The target is a SiaC family regulatory phosphoprotein domain-containing protein from Cytophagales: MTQSFVSYPGPAYPQVAIDLNASNFTLQGDSFMLLADEFYGQLTQKLRTLLNSPQLKPPLHCHFDLDYYDTKSFKCIYNILSMLQGSGKKIEVHWKIHFQDYASLETAIDLQGDFPGLNFVFD

The starting binder is a 122-residue nanobody: QVQLQESGGGLVQAGGSLRLSCAASGNISRIEIMGWYRQAPGKEREFVAGISNNGRTSYADSVKGRFTISRDNAKNTVYLQMNSLKPEDTAVYYCAVDIDIWDDDDDDTDYWGQGTQVTVSS

This is the structural model for those sequences.
Amino acid sequence: MTQSFVSYPGPAYPQVAIDLNASNFTLQGDSFMLLADEFYGQLTQKLRTLLNSPQLKPPLHCHFDLDYYDTKSFKCIYNILSMLQGSGKKIEVHWKIHFQDYASLETAIDLQGDFPGLNFVFD
Amino acid sequence: QVQLQESGGGLVQAGGSLRLSCAASGNISRIEIMGWYRQAPGKEREFVAGISNNGRTSYADSVKGRFTISRDNAKNTVYLQMNSLKPEDTAVYYCAVDIDIWDDDDDDTDYWGQGTQVTVSS
């Protein structure tokens, strides 16, 4: 059973799913909300709690299955990746690539290079 | 600094239409998301519609199919076409923008207008 503990506040917000038993986190859809710092700040706190849970069985699988995101959302996600790397836990990052979009591929490669402590899997 | 000026609010009978406009001025080159929120007396402010600089749109479920957001990048203006208006749509409507800031820590990235009143009578 997938549990979400971050409400879906509206249609410009991505869907959040956290499944502690499966060691899985998913962020799916579009992200171009106003007030992104509030949403991603709350999400960051929940992820810190997940990372510190004695029930977590690494690796944590983090799926970023995003169709569209704006610059502010991307900055927030970048900071989440930094926090994940800094945890010292085994993290597998599944990043969605839009194969007909060269900028999407370039972004994925740049993220992999920026976060060598995270194990990237491109979808 | 971005300044926002809303217009187009007013009184309308249920079933009627209004078109809201919001013109942005100032440091507008970094505007990425423009949108509309609304707040009725005694209620929390709620999202209505948003549009990215690439034309991607999002609507609250309560307005989907009745409201249309659009953007004229040459005029730095966002519009909200409101059709089939209901008394429940009565609120102050606020224009909002979010700007593309990567290198500025802790600066405000969202700007809000003063609001325009929309009143829908039965």
């Amino acid at each position: 059973m997938t549990q979400s503990f971050v409400s879906y506040p509206g249609p410009a917000y991505p869907q959040v799913a956290i499944d502690l038993n499966a060691s899985n986190f998913t962020l799916q859809g579009d992200s171009f909300m106003l007030l992104a710092d509030e949403f991603y700040g709350q999400l960051t706190q929940k992820l810190r709690t997940l990372l510190n849970s004695p029930q977590l069985k690494p690796p944590l699988h983090c799926h970023f299955d995003l169709d569209y995101y704006d610059t502010k959302s991307f900055k927030c996600i970048y900071n989440i990746l930094s926090m994940l790397q800094g945890s010292g836990k085994k993290i597998e990052v599944h990043w969605k690539i839009h194969f007909q979009d060269y900028a999407s591929l370039e972004t994925a490669i740049d993220l992999q290079g920026d976060f060598p402590g995270l194990n990237f899997v491109f979808d | 600094q971005v300044q926002l000026q809303e217009s187009g609010g007013g009184l309308v009978q249920a079933g009627g239409s209004l078109r809201l406009s919001c013109a942005a001025s100032g440091n507008i080159s970094r505007i990425e998301i423009m949108g509309w929120y609304r707040q009725a007396p005694g209620k929390e402010r709620e999202f209505v519609a948003g549009i990215s600089n690439n034309g991607r749109t999002s609507y609250a479920d309560s307005v989907k199919g009745r409201f249309t957001i659009s953007r004229d990048n040459a005029k730095n203006t966002v519009y909200l076409q409101m059709n089939s208006l209901k008394p429940e749509d009565t609120a102050v409507y606020y224009c909002a923008v979010d700007i593309d800031i990567w290198d500025d820590d802790d600066d405000d990235t969202d700007y809000w207008g003063q609001g325009t009143q929309v009143t829908v009578s039965s």

The site combines target loops, carrying nonpolar P11, A12, F32 and L34, aromatic Y68, and acidic D30 and D70, with a helical stretch bearing T71, K72 and K75. Numbering is sequential along each chain, with no antibody scheme.

Every structure and binding outcome here is computed rather than measured. Each mutant is made from, and compared with, the best design so far: the incumbent.

## Mutant 1

Binder S52 rests against target Y68, and binder D100 against target T71. With S to L at position 52 and D to S at position 100, is binding predicted to drop?

Yes, it is. No reliable pose emerges, so contacts cannot tell us which change is responsible.

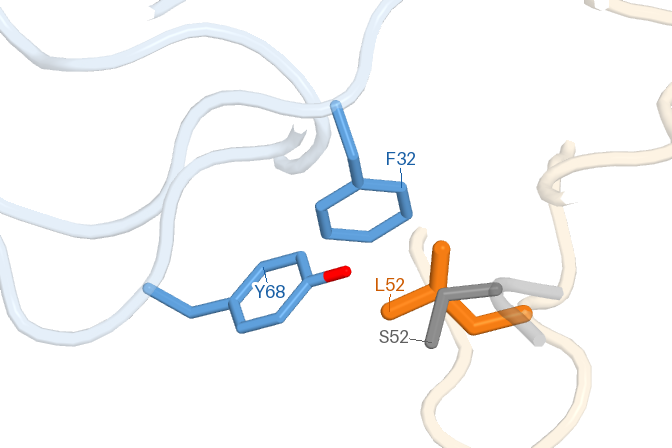
S to L at position 52 beside target F32 and Y68, with the old side chain gray, the new one orange and target residues blue. These views use one predicted model apiece and draw its polar contacts as dashes; only those that persist from model to model count as bonds in the text.

## Mutant 2

Binder N53 grazes target Y68, while binder S58 sits against target P11, A12 and F32, hydrogen bonding to the A12 backbone. Would I regret ordering N to R at position 53 with S to D at position 58?

Probably: predicted binding worsens, and the pose is uncertain. A charge may be unwelcome on that nonpolar patch, though either change could be at fault.

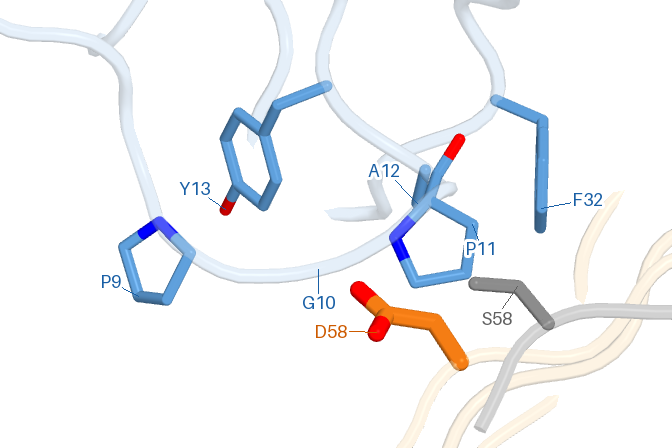
S to D at position 58, near target P11, A12, Y13 and F32.

## Mutant 3

Binder E32 hydrogen bonds to target T71. Binder R56 forms a salt bridge with target D30 and lies against F32 and Y68. Would E to S at position 32 with R to N at position 56 make a stronger or weaker candidate?

Weaker, the prediction suggests, with no dependable pose. The shorter side chains may fail to reach their partners.

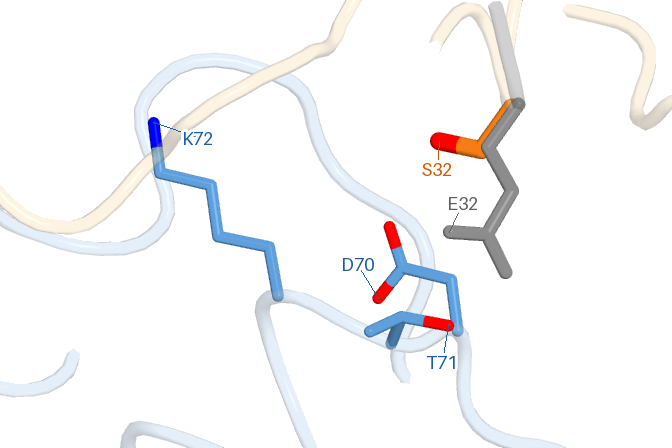
E to S at position 32, overlaid on the earlier pose with target D70, T71 and K72.

## Mutant 4

Binder S58 hydrogen bonds to the backbone of target A12. Is S to T at position 58 deleterious?

No, it is predicted to be neutral. Threonine still touches target P11, A12 and F32 but loses the bond, which therefore looks dispensable.

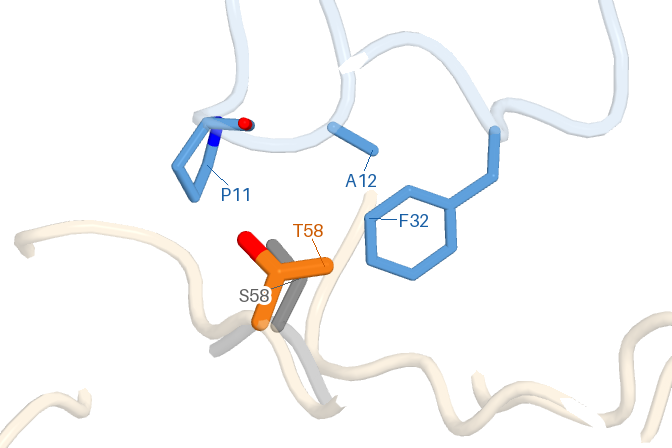
S to T at position 58, with target P11, A12 and F32.

## Mutant 5

Binder Y59 only brushes target P11. Should I prioritize Y to F at position 59?

There is no particular reason to, as computed binding is about the same. Phenylalanine makes no lasting contact, suggesting a peripheral position. Elsewhere, binder D98 now touches target K72.

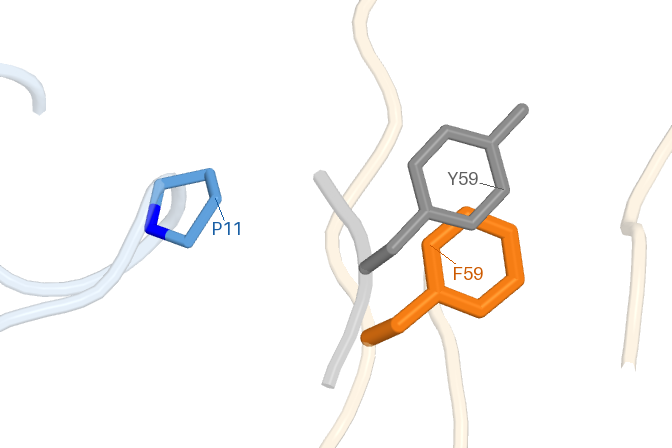
Y to F at position 59, with target P11.

## Mutant 6

Binder S58 meets target P11, A12 and F32, and binder D100 meets target T71. How do S to N at position 58 and D to R at position 100 affect affinity?

Predicted affinity decreases, and the binder cannot be placed with confidence. Asparagine may be too large and polar for its patch, but the arginine could also matter.

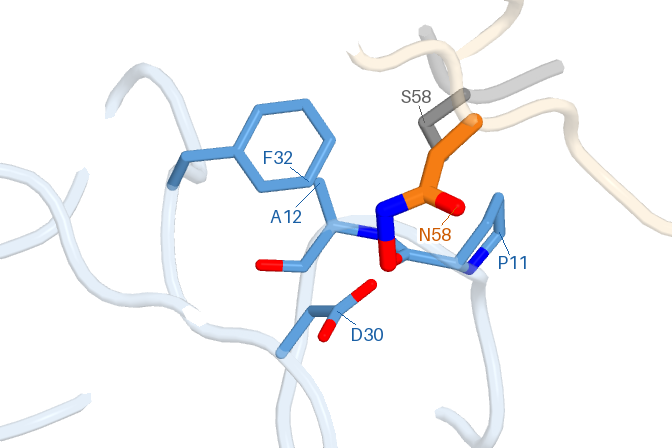
S to N at position 58, with target P11, A12, D30 and F32.

## Mutant 7

In the binder's CDR2, N54 grazes target Y68, and R56 engages target D30, F32 and Y68. Given N to Q at position 54 and R to I at position 56, is binding expected to fall?

Yes, it is expected to fall, and no clear pose forms. Isoleucine cannot make the salt bridge, a plausible cause. The starting design remains the incumbent.

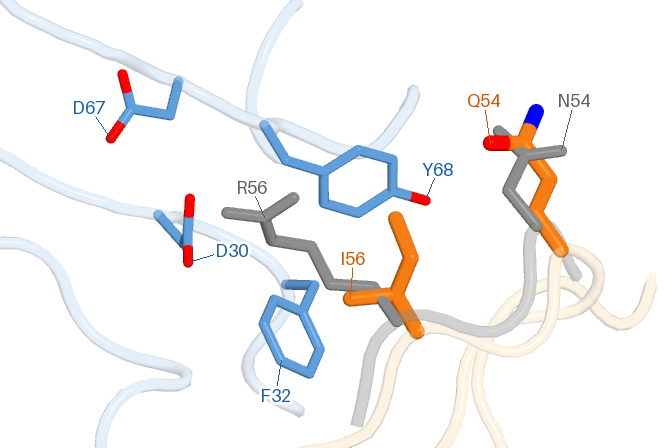
R to I at position 56 and N to Q at position 54, with target D30, F32, D67 and Y68.

## Mutant 8

Binder G35, in CDR1, has no consistent contact, and binder N53 skims target Y68. Would I regret ordering G to R at position 35 with N to E at position 53?

No, predicted binding improves, and both changes enter the incumbent. R35 hydrogen bonds to the backbone of target F32 and leans on L34, while E53 still only skims target Y68. Binder W112 also gains contact with target L34, though binder D100 loses target T71 and binder W102 loses target F74 and K75.

Arginine's long side chain probably spans a gap that glycine leaves open, but this pair cannot separate the two contributions.

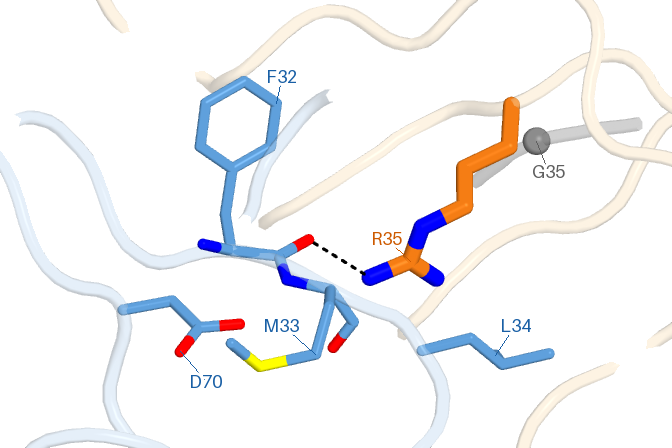
G to R at position 35, with target F32, M33, L34 and D70.

## Mutant 9

Binder S58 still sits on target P11, A12 and F32, bonded to the A12 backbone. Would S to A at position 58 give a stronger or weaker candidate?

Far stronger, by prediction, and it becomes the incumbent. Alanine keeps the same neighbors without the hydrogen bond.

This patch seems to prefer a small, nonpolar side chain. Stripping water from serine's hydroxyl may cost more than its bond repays. That fits the earlier mutants, since threonine, aspartate and asparagine are all larger and polar.

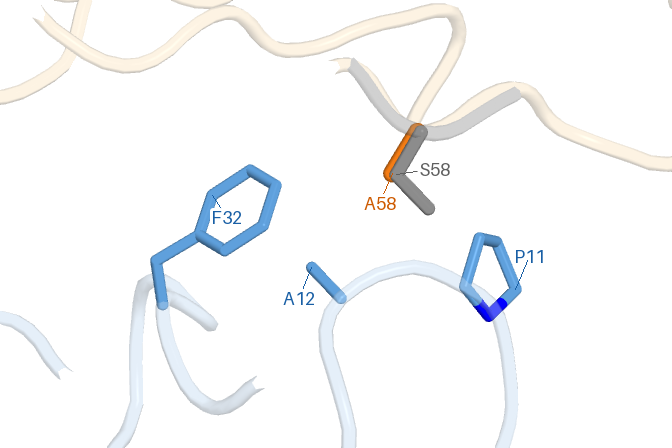
S to A at position 58, with target P11, A12 and F32.

## Mutant 10

Binder R56 pairs with target D30 and touches Y68, while binder D104 hardly reaches target K75. Is R to M at position 56 with D to E at position 104 deleterious?

Yes, severely so in the prediction. M56 retains only target Y68, and E104 has no stable contact. The lost salt bridge is the likeliest cause, consistent with the other uncharged replacements at position 56.

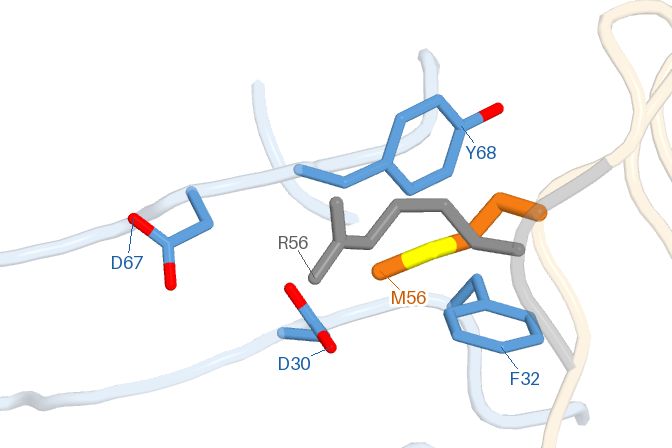
R to M at position 56, with target D30, F32, D67 and Y68.

## Mutant 11

In the incumbent's CDR3, neither D100 nor D108 holds on to the target. Should I prioritize D to F at position 100 with D to T at position 108?

Yes, modelled binding rises, and both changes carry forward. F100 settles against target T71, and T108 makes a backbone hydrogen bond with target K72. Added contact may help, as may thinning the crowded negative charge of this loop. Neither change can take sole credit.

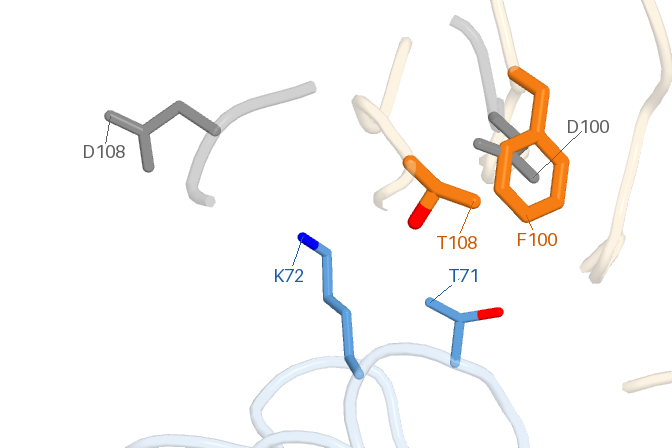
D to T at position 108 and D to F at position 100, with target T71 and K72 and the old binder overlaid on the new pose.

## Mutant 12

Binder I33 touches target F32, Y68 and D70. What does I to V at position 33 do to affinity?

It has no discernible predicted effect, so the incumbent stays. The shorter valine loses target Y68. Binder R56 and D98 gain salt bridges to target D67 and K72 respectively, while binder R35 nears that like-charged lysine. These shifts may cancel.

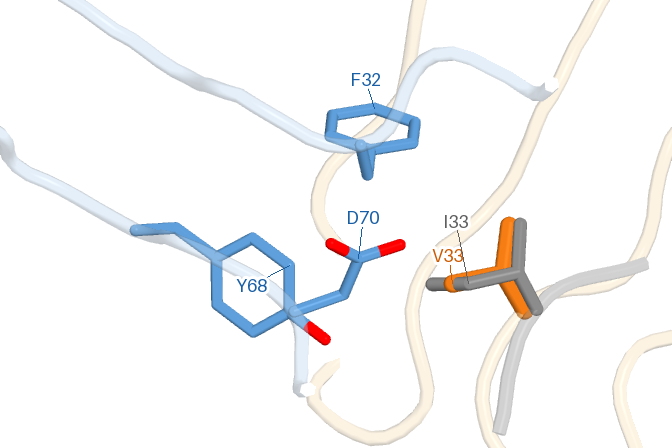
I to V at position 33, with target F32, Y68 and D70.

## Mutant 13

Binder E32 sits near the like charge of target D70 and hydrogen bonds to the side chain and backbone of T71. With E to L at position 32, is binding predicted to drop?

Yes, sharply, and no trustworthy pose remains. Leucine's side chain cannot make those bonds, which apparently outweigh any repulsion.

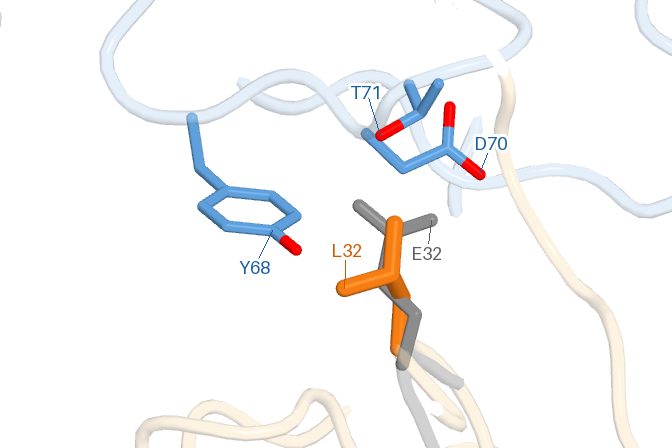
E to L at position 32, overlaid on the earlier pose with target Y68, D70 and T71.

## Mutant 14

Binder S52 touches target Y68, and binder D106 forms a salt bridge with target K75. Would I regret ordering S to L at position 52 with D to Q at position 106?

Probably: predicted binding gets much worse. L52 reaches target F32 and Y68, but binder I33 and N54 lose that tyrosine, and binder R56 no longer nestles against target D30. Q106 merely grazes target T71 and K75.

Leucine may wedge its neighbors away, which would also fit mutant 1, though the missing salt bridge could contribute.

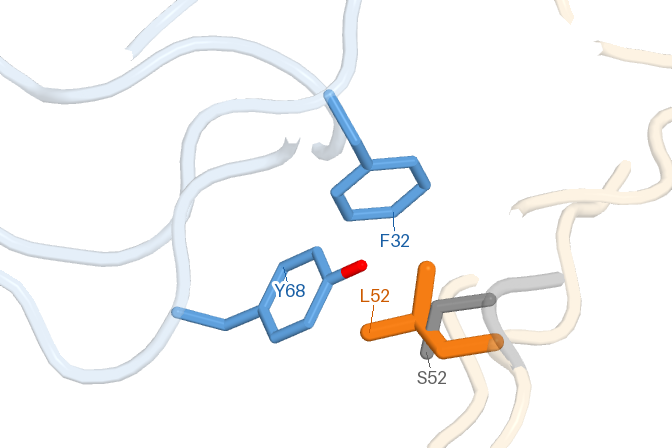
S to L at position 52, with target F32 and Y68.

## Mutant 15

Binder R35 bonds to the backbone of target F32 and M33 and touches L34. Binder E53 brushes target Y68. Would R to T at position 35 with E to D at position 53 be stronger or weaker?

Much weaker, the prediction says. T35 has no persistent contact, and binder I33 loses target Y68, although D53 gains a hydrogen bond to it. Threonine, like glycine, seems too short to do arginine's job.

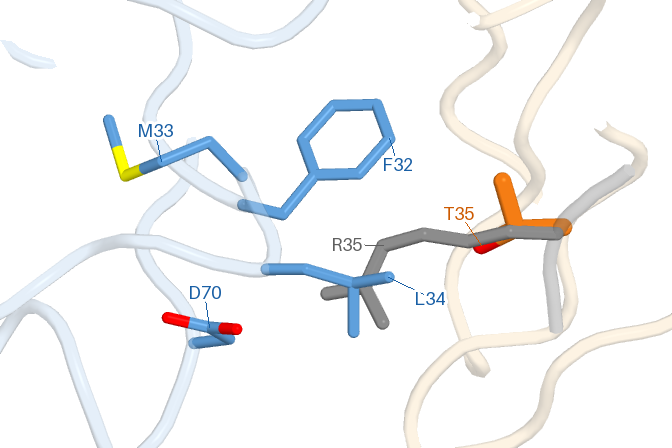
R to T at position 35, with target F32, M33, L34 and D70.

## Mutant 16

Binder E32 bonds to target T71 beside D70, and binder D110 touches target L34. Is E to K at position 32 with D to M at position 110 deleterious?

Yes, computed binding falls steeply, leaving the pose unresolved. Lysine could complement target D70, but it cannot accept hydrogen bonds as glutamate does. That may explain the loss, though methionine's share is unknown.

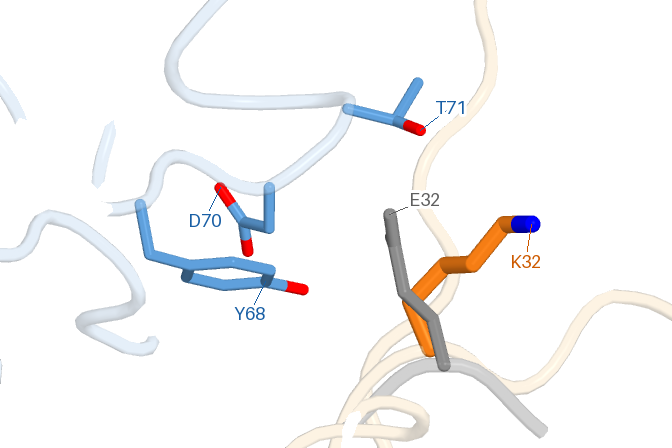
E to K at position 32, overlaid on the earlier pose with target Y68, D70 and T71.

## Mutant 17

Binder D107 forms a salt bridge with target K72 and touches K75, while binder T108 has a backbone hydrogen bond with target K72. Should I prioritize D to E at position 107 with T to V at position 108?

Not especially: predicted binding stays level, and the incumbent stands. E107 pairs with target K75, V108 touches target T71 and K72, and binder D98 takes up a salt bridge to target K72. The loop seems able to trade partners.

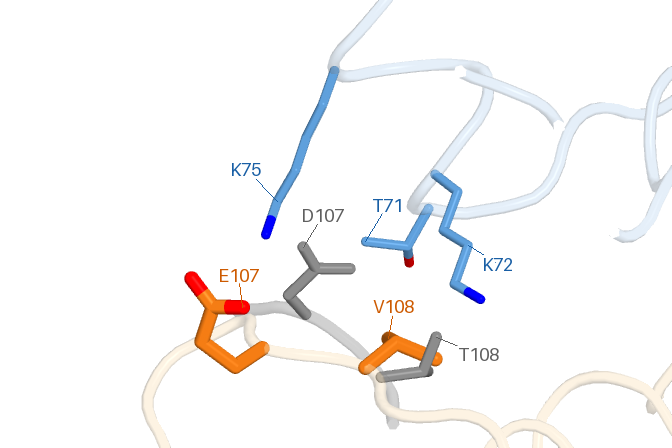
D to E at position 107 and T to V at position 108, with target T71, K72 and K75.

## What this target wants

The best design is mutant 11, predicted with a confident interface to bind far better than the start: QVQLQESGGGLVQAGGSLRLSCAASGNISRIEIMRWYRQAPGKEREFVAGISENGRTAYADSVKGRFTISRDNAKNTVYLQMNSLKPEDTAVYYCAVDIFIWDDDDDTTDYWGQGTQVTVSS

It carries G to R at position 35, N to E at position 53, S to A at position 58, D to F at position 100 and D to T at position 108.

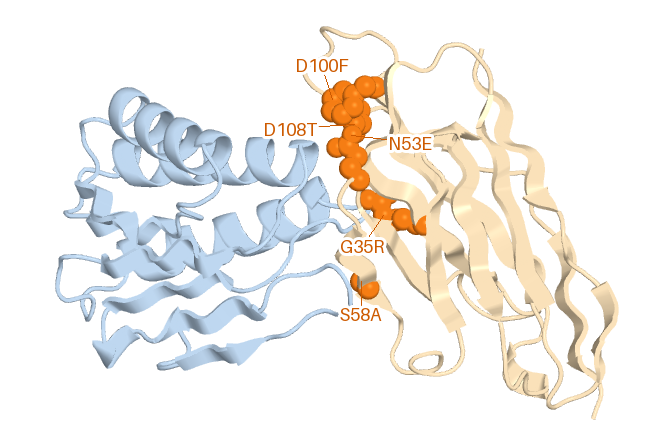
The final complex, with the target pale blue, the binder pale orange and side chains that differ from the start as orange spheres.

The predictions most clearly favor glutamate at binder position 32, hydrogen bonding to target T71, and small, nonpolar alanine at 58, against target P11, A12 and F32. Single changes support both.

Paired changes suggest a long arginine at binder position 35 to reach the backbone of target F32 and M33, another at 56 to pair with target D30, and a small residue at 52 beside target Y68. In CDR3, the predictions favor F100 together with T108, in a loop that keeps acidic side chains facing target K72 and K75.

They argue against bulk at binder position 52, polar or charged groups at 58, a short side chain at 35, an uncharged one at 56, and replacing E32 simply because a like charge sits nearby.